The target is a PASTA domain-containing protein from Nocardioides: MRRLAGLVLALTTTGVLMAGCGDPKVSPEEGAEGTAASRAEVEEAVREVADVARGAGLEVGRLTGGWSVCTPEPPSLEYDAGGGGDPGDLSPAAMVAKVTDALEAAGWKVENAGTDPRPYGVLTRGDLRASVGVSRRYPGQVTVGVVGPCVDTTNEQDDLLGETYDVPLD

The starting binder is a nanobody, numbered sequentially along its chain: QVQLVETGGGLVQPGGSLRLSCTASGFIGFNYSFTWYRQAPGKQRELVAVINVLFGTTNYTDSVRGRFTISRDNTKNMVYLQMNSLKPEDTAVYYCNVNGGKSWGQGTQVTVSS

Modelled complex:
């Protein structure tokens, strides 16, 4: 656990950088490091999730990732990556349940699962959150994804927004 | 190329409600976020609301929290902004966006005035 303000500083006369509503909590360099680390962690995890899903029979072909605003004030971003595809001979609901169970067997903790309004499973492992669900965009397909924690940033990380990354399966 | 079309703006009295809609096309993938921004004359565009499509989580800038609700309908690739308890300071052109990208629509004007 790092403290940017380091208590110290403030003490020489000028004010301490206060973590107020809206003020950044990190330096630009810390934001760059934190975002890079989170992306790497999420991309590794989503490849594992995709492998588990494929083992359950879900056709997962392409994984993509990107940044989203987590909080605007103070600024933070989250990285998520995912994909999906055809559930084969299973209904989407059955495939969601099967993949959720397979992820639990692979060490993820099921936090919530259900069918209302659509089949889903939400799981956690450490600071990562995984999702299994039915695609709203591609009818009949099942999705899997992973999102990392909110990463404190400055506006210097805003250039990350709008980029879409391929996440290779391996 | 990403294309964004905003609708639903108009003139409304303080305390009134409007529902904005955004249709998005030309983007790829299963995971993405939609955002609503607004821009009042002479001011910078500011984020209003965000929804993560994969997890359904939402967040809002403080000035609209509790009054505005972002939601989506994947069947039509539509995102909504329900705006309640509108105030004159909500007057702006409202824009939607996908993943914070550089493509923008024309926006939809919201005017809150007596």
């Amino acid at each position: 656990m790092r403290r940017l303000a380091g208590l110290v500083l403030a003490l020489t006369t000028t004010g301490v950088l206060m973590a107020g509503c809206g003020d950044p909590k990190v330096s630009p360099e810390e934001g760059a490091e934190g975002t890079a680390a989170s992306r790497a962690e999420v991309e590794e995890a989503v490849r594992e999730v995709a492998d588990v899903a494929r083992g359950a029979g879900l056709e997962v072909g392409r994984l993509t990732g990107g940044w989203s605003v987590c909080t605007p004030e103070p600024p933070s971003l989250e990285y998520d990556a995912g994909g999906g595809g055809d559930p084969g001979d299973l209904s989407p609901a059955a495939m969601v349940a099967k993949v959720t169970d397979a992820l639990e067997a692979a060490g993820w903790k099921v936090e919530n699962a259900g069918t209302d309004p659509r089949p889903y499973g939400v799981l956690t492992r450490g600071d990562l959150r995984a999702s299994v669900g039915v695609s709203r965009r591609y009818p009949g397909q099942v999705t899997v994804g992973v999102v990392g924690p909110c990463v404190d940033t400055t506006n210097e990380q805003d250039d990350l927004l709008g980029e879409t990354y391929d996440v290779p399966l391996d | 190329q990403v294309q964004l079309v905003e609708t639903g703006g108009g003139l409304v009295q303080p305390g009134g409600s409007l529902r904005l809609s955004c249709t998005a096309s030309g983007f790829i993938g299963f995971n993405y976020s939609f955002t609503w921004y607004r821009q009042a004359p002479g001011k910078q565009r500011e984020l209003v609301a965000v929804i993560n499509v994969l997890f359904g989580t939402t967040n809002y800038t403080d000035s609209v929290r509790g009054r505005f609700t972002i939601s989506r309908d994947n069947t039509k690739n539509m995102v909504y902004l329900q705006m309640n308890s509108l105030k004159p300071e909500d007057t702006a052109v409202y824009y939607c966006n996908v993943n914070g990208g550089k493509s923008w629509g024309q926006g939809t004007q919201v005017t809150v005035s007596s």

Every structure and binding outcome here is a prediction, with no experimental measurement behind it.

Is the nanobody a worse binder after I28->Y and F34->Y than its parent, the best design so far?

Prediction: No, it binds about the same. In CDR1, I28 grazes target R62 and R137, while the larger Y28 rests against R137. Position 34 makes no lasting contact either way. The pose shifts, and binder F27 loses its backbone hydrogen bond to target R137, perhaps offsetting the new packing. Neither mutation is kept.

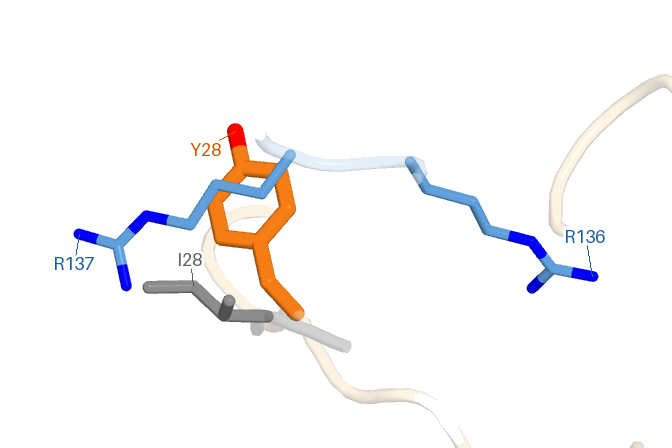
I28->Y near target R136 and R137, with the old side chain overlaid in gray, the new in orange and the target in blue. In every panel, a dashed line is a polar contact in that particular model; only those that persist from model to model count as bonds in the text.

In what direction, if any, would F27->G, I28->S, F30->W and F55->G move binding?

Prediction: Sharply downward. In the parent, F27 lies against target R137, F30 against G83, G84, S135, Y138 and T143, and CDR2's F55 against strand residues including R129 and V147. Removing two rings and enlarging another plausibly undoes that packing, though no reliable pose emerges to show it.

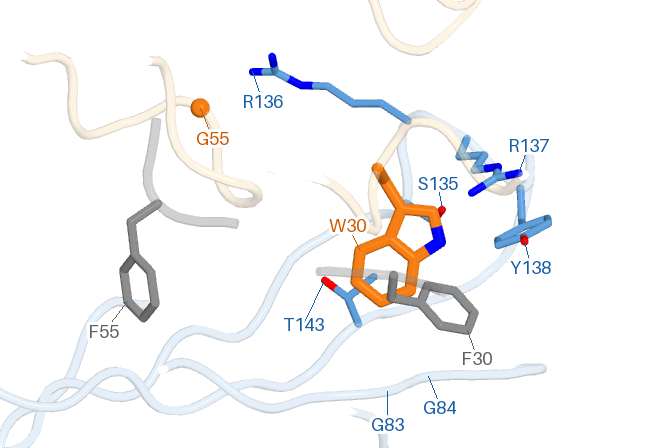
F30->W and F55->G on the parent's pose, with target G83, Y138 and T143.

What's the binding outcome of F55->S, N99->Q, G100->S and G101->D?

Prediction: A large reduction. Serine offers little to replace the F55 ring, and the other mutations alter CDR3, where N99 pairs its backbone with target G162. The two glycines may give that loop flexibility it needs, but the design cannot be placed with confidence.

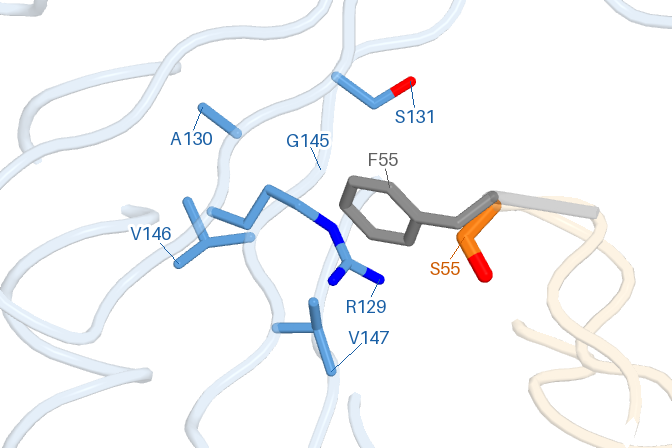
F55->S on the parent's pose, beside target R129, S131 and V147.

Which better describes the design with Y32->S and F55->W: a stronger binder than the parent, or a weaker one?

Prediction: A much weaker one. Binder Y32 only brushes target R137, although its ring might support CDR1. Tryptophan keeps position 55 aromatic but may fit differently against target R129 and V147. With the pose uncertain, either mutation could be responsible.

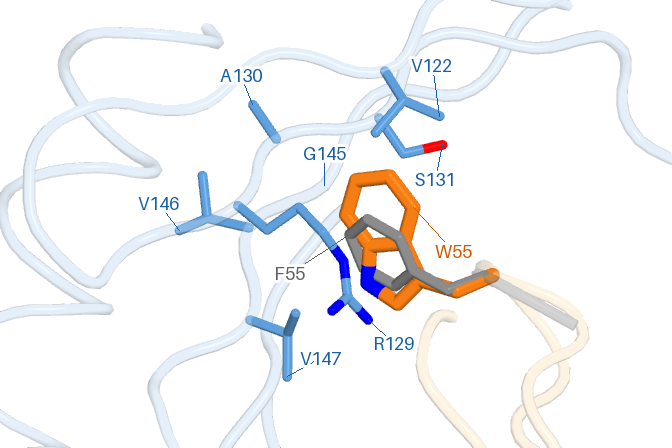
F55->W on the parent's pose, near target V122, R129 and V147.

Would F27->E, G29->Y, F55->E and G100->F likely compromise the binder's hold?

Prediction: Yes, likely severely. Acids replace the rings lying on target R137 and R129, and bulky rings replace glycines that scarcely reach the target. Glutamate near arginine looks attractive, yet no dependable pose results, so opposite charges are not enough in this combination.

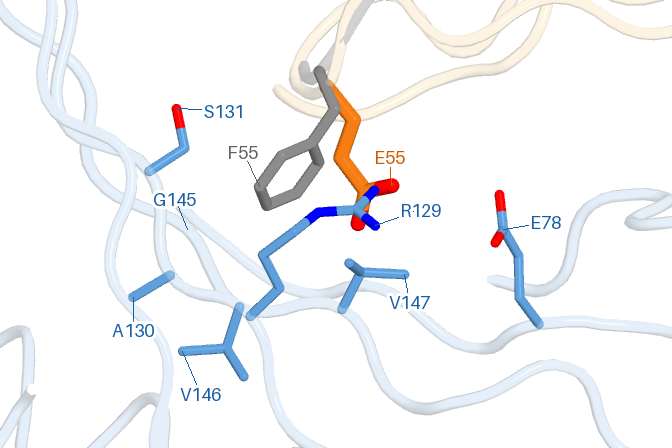
F55->E on the parent's pose, near target E78, R129 and V147.

Is the design with G29->R and V53->A a gain, a loss or neutral for binding?

Prediction: A large gain. G29 hardly meets the target, whereas R29 lies along target G65 and G66, hydrogen bonds to S68 and the W67 backbone, and forms a salt bridge with D80. Those strand glycines plausibly leave room for a long side chain. The pose shifts, moving binder F30 onto target D80, A81 and G82. Position 53 has no stable contact before or after, so arginine is the likelier cause, though it is not tested alone. Both mutations enter the new parent.

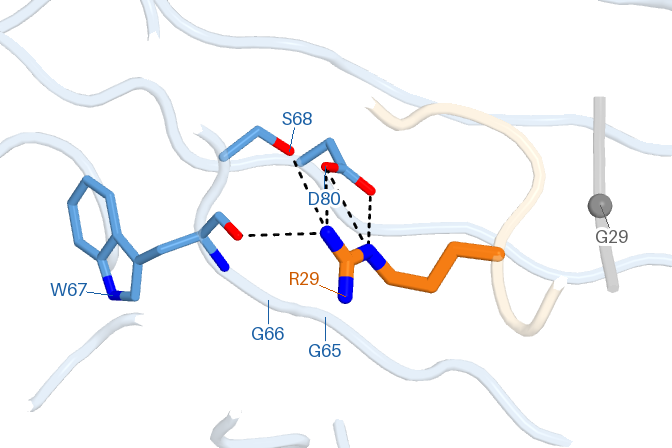
G29->R in the new pose, with target G65, G66, W67, S68 and D80.

Does the nanobody bind worse than this parent after F27->A, R29->V, S33->T and K102->S?

Prediction: Yes, far worse. Valine cannot reproduce R29's hydrogen bonds or its bridge to target D80, and threonine adds a methyl where S33 bonds to the target's V69 backbone. Losing arginine is a reasonable suspect, but the other mutations and an unresolved pose leave the cause open.

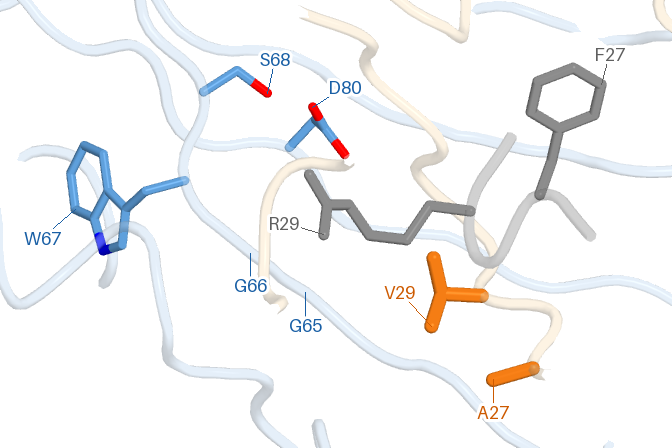
R29->V and F27->A, with target G66, S68 and D80.

Which way, if at all, would F30->V and F55->W move binding?

Prediction: Steeply downward. F30 spans target D80 to G82, S131 and G145 to V147, while the smaller V30 meets G83 and T143 instead. W55 retains packing on target R129 and V147 and adds V122, which suggests that the vacated F30 site is the greater problem.

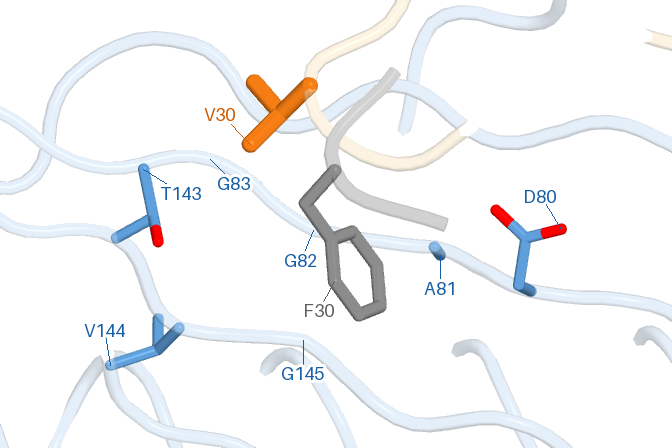
F30->V among target D80, G83, T143 and G145.

What happens to binding with S33->I and L54->R?

Prediction: A large reduction. Isoleucine lacks the hydroxyl that S33 offers the target's V69 backbone. L54 only skims target S131, and arginine there could bring positive charge near target R129. Both explanations are tentative, since the modelled placement is unreliable.

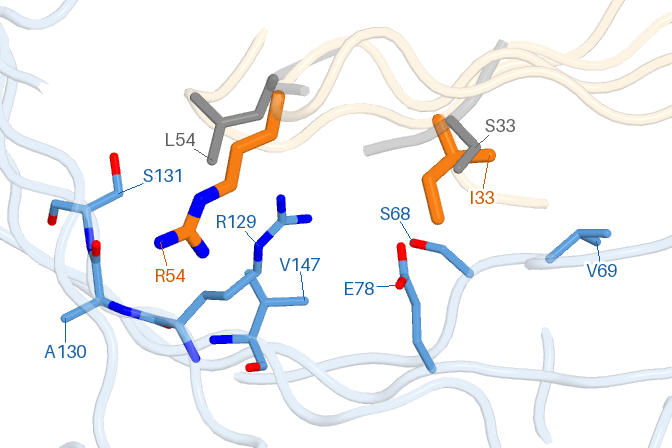
L54->R and S33->I on the parent's pose, near target V69, R129 and S131.

Do S33->R and V50->G make a stronger binder than the parent, or a weaker one?

Prediction: A far weaker one. R33 keeps the bond to the target's V69 backbone, contacts S68 and gains a salt bridge with E78. However, G50 gives up valine's packing on target V69, and binder R29 and F30 each lose some packing. The extra bridge apparently cannot make up for a poorer fit.

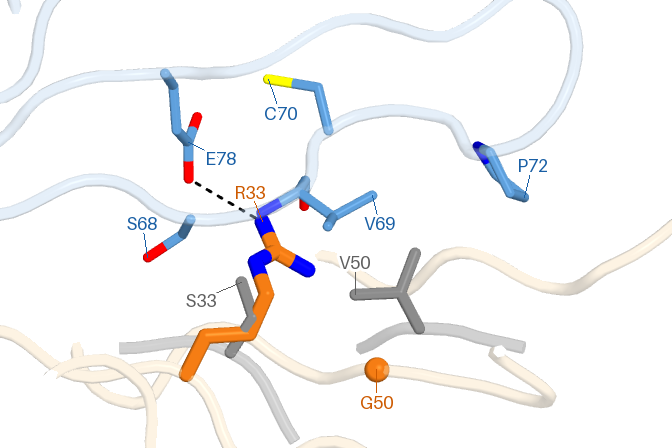
S33->R and V50->G beside target S68, V69 and E78.

Would R29->Y, N31->Y, S33->N and F55->Y likely loosen the binder's grip?

Prediction: Yes, probably by a lot. Binder R29 and N31 both bond to target D80, and S33 to the V69 backbone. Bulky tyrosines may disrupt this close polar network, while position 55 gains a hydroxyl near target R129. No trustworthy pose is available to separate the effects.

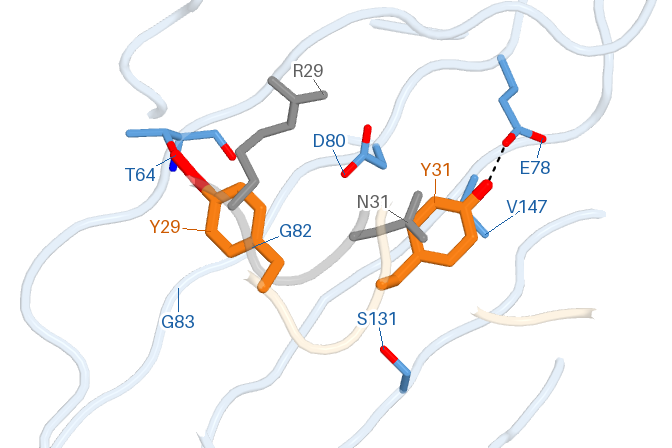
R29->Y and N31->Y, with target T64, E78, D80 and V147.

Do L54->F and G100->D count as a gain, a loss or neutral for binding?

Prediction: A loss. F54 settles against target S131, which leucine only grazes, and D100 remains as marginal to target L161 and G162 as glycine is. The contacts do not explain the decline.

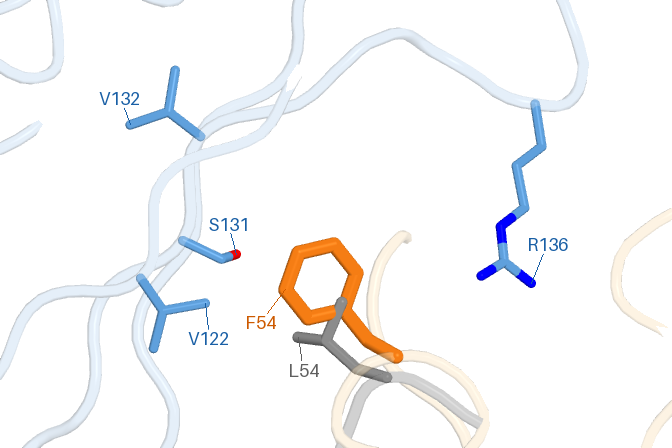
L54->F near target V122, S131 and R136.

Is the nanobody a worse binder than the parent after F27->Y, F55->D, G100->D and G101->K?

Prediction: No, it binds better. D55 exchanges ring packing for a salt bridge with target R129. K101 reaches where glycine cannot, lying against target L161 and bridging to D158. D100 now rests on target G162, and Y27 packs against R137 in place of a backbone hydrogen bond. Binder N31 also switches its hydrogen bond from target D80 to E78. Matched charges plausibly help, though no mutation is isolated, and all four pass into the new parent.

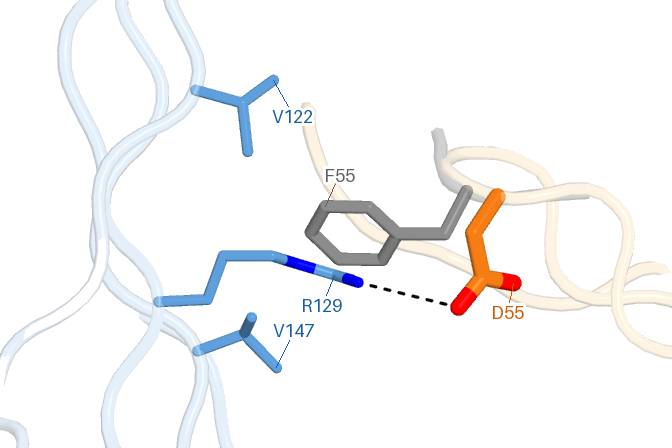
F55->D beside target V122, R129 and V147.

In what direction, if any, would Y32->F and N52->G shift binding?

Prediction: Far downward. G52 loses asparagine's hydrogen bond to target E78, and F32 loses tyrosine's faint contact with target S68 and R136. The bonds from binder N31 and S33 to target E78 and V69 also disappear, suggesting that these polar contacts support one another.

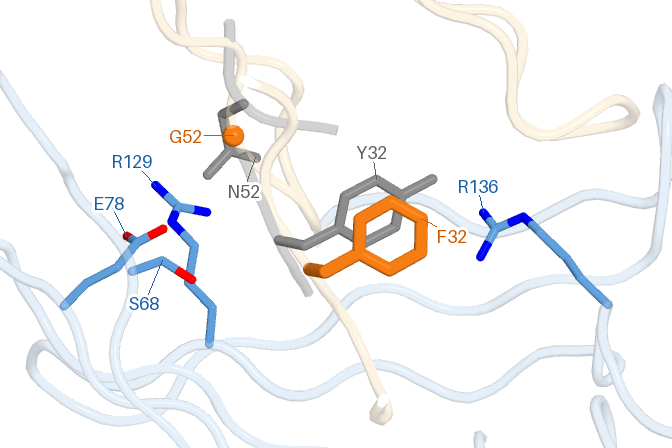
Y32->F and N52->G, with target S68, E78 and R136.

What's the outcome for binding of R29->L, Y32->H, D55->Q and N99->L?

Prediction: A large reduction. L29 and Q55 lack the charges that pair with target D80 and R129, and L99 lacks the amide that bonds to target S68 and the V69 backbone. These losses could account for the result, although the design finds no convincing pose.

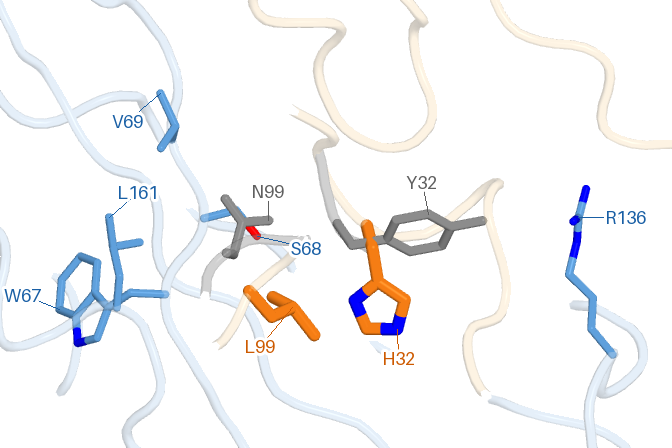
N99->L and Y32->H on the parent's pose, near target S68, V69 and L161.

With R29->I and Y32->S, is the design a stronger binder than the parent, or a weaker one?

Prediction: A much weaker one. Isoleucine cannot supply arginine's bonds to target W67, S68 and D80, and the pose is again doubtful. Every design replacing R29 fares badly, but so does every design replacing Y32, so the blame may be shared.

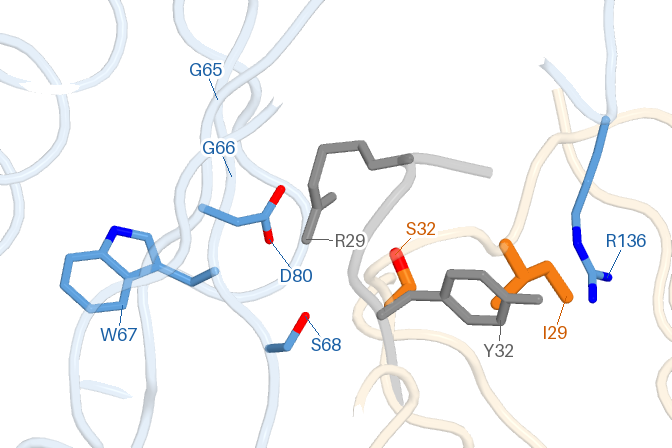
R29->I and Y32->S on the parent's pose, near target W67, S68 and D80.

Would Y27->W and F30->S likely compromise the hold on the target?

Prediction: Yes, likely a great deal. W27 leans on target R137 as tyrosine does, but S30 abandons the ring's packing on target D80, G145 and V146. Binder N31 also loses contact with target E78 and V147. As with valine, a small residue at position 30 seems unable to fill the site.

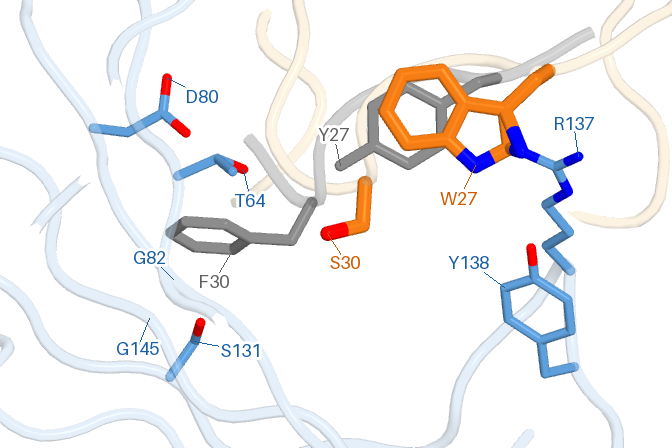
F30->S and Y27->W, with target D80, R137 and G145.

The best design overall carries F27->Y, G29->R, V53->A, F55->D, G100->D and G101->K. It has a confidently modelled interface and is predicted to bind far better than the start: QVQLVETGGGLVQPGGSLRLSCTASGYIRFNYSFTWYRQAPGKQRELVAVINALDGTTNYTDSVRGRFTISRDNTKNMVYLQMNSLKPEDTAVYYCNVNDKKSWGQGTQVTVSS

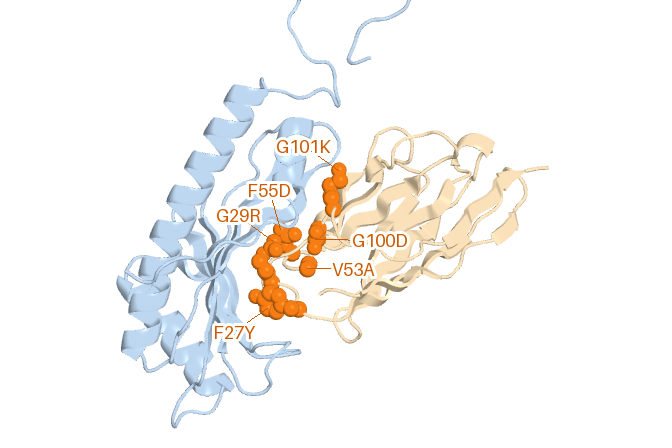
The final complex, with the target pale blue, the binder pale orange and the mutated side chains as orange spheres.

The predictions favor a binder whose CDR1 fits closely against the target's strands. That means arginine at 29 to reach target D80 and bond to W67 and S68, phenylalanine at 30 to cover the surface around target G145, and compact polar residues at 31, 33, 52 and 99 to bond with target E78, S68 and the V69 backbone. Binder L47 and V50 supply hydrophobic packing on target V69 and P72.

Around this core, they favor an aromatic at 27 against target R137 and complementary charges, with binder D55, K101 and K102 facing target R129, D158 and E163 respectively. They disfavor designs that replace binder R29 or Y32, shrink F30, enlarge S33, or reduce V50 or N52 to glycine. Because the mutations always come in groups, each of these preferences remains an inference.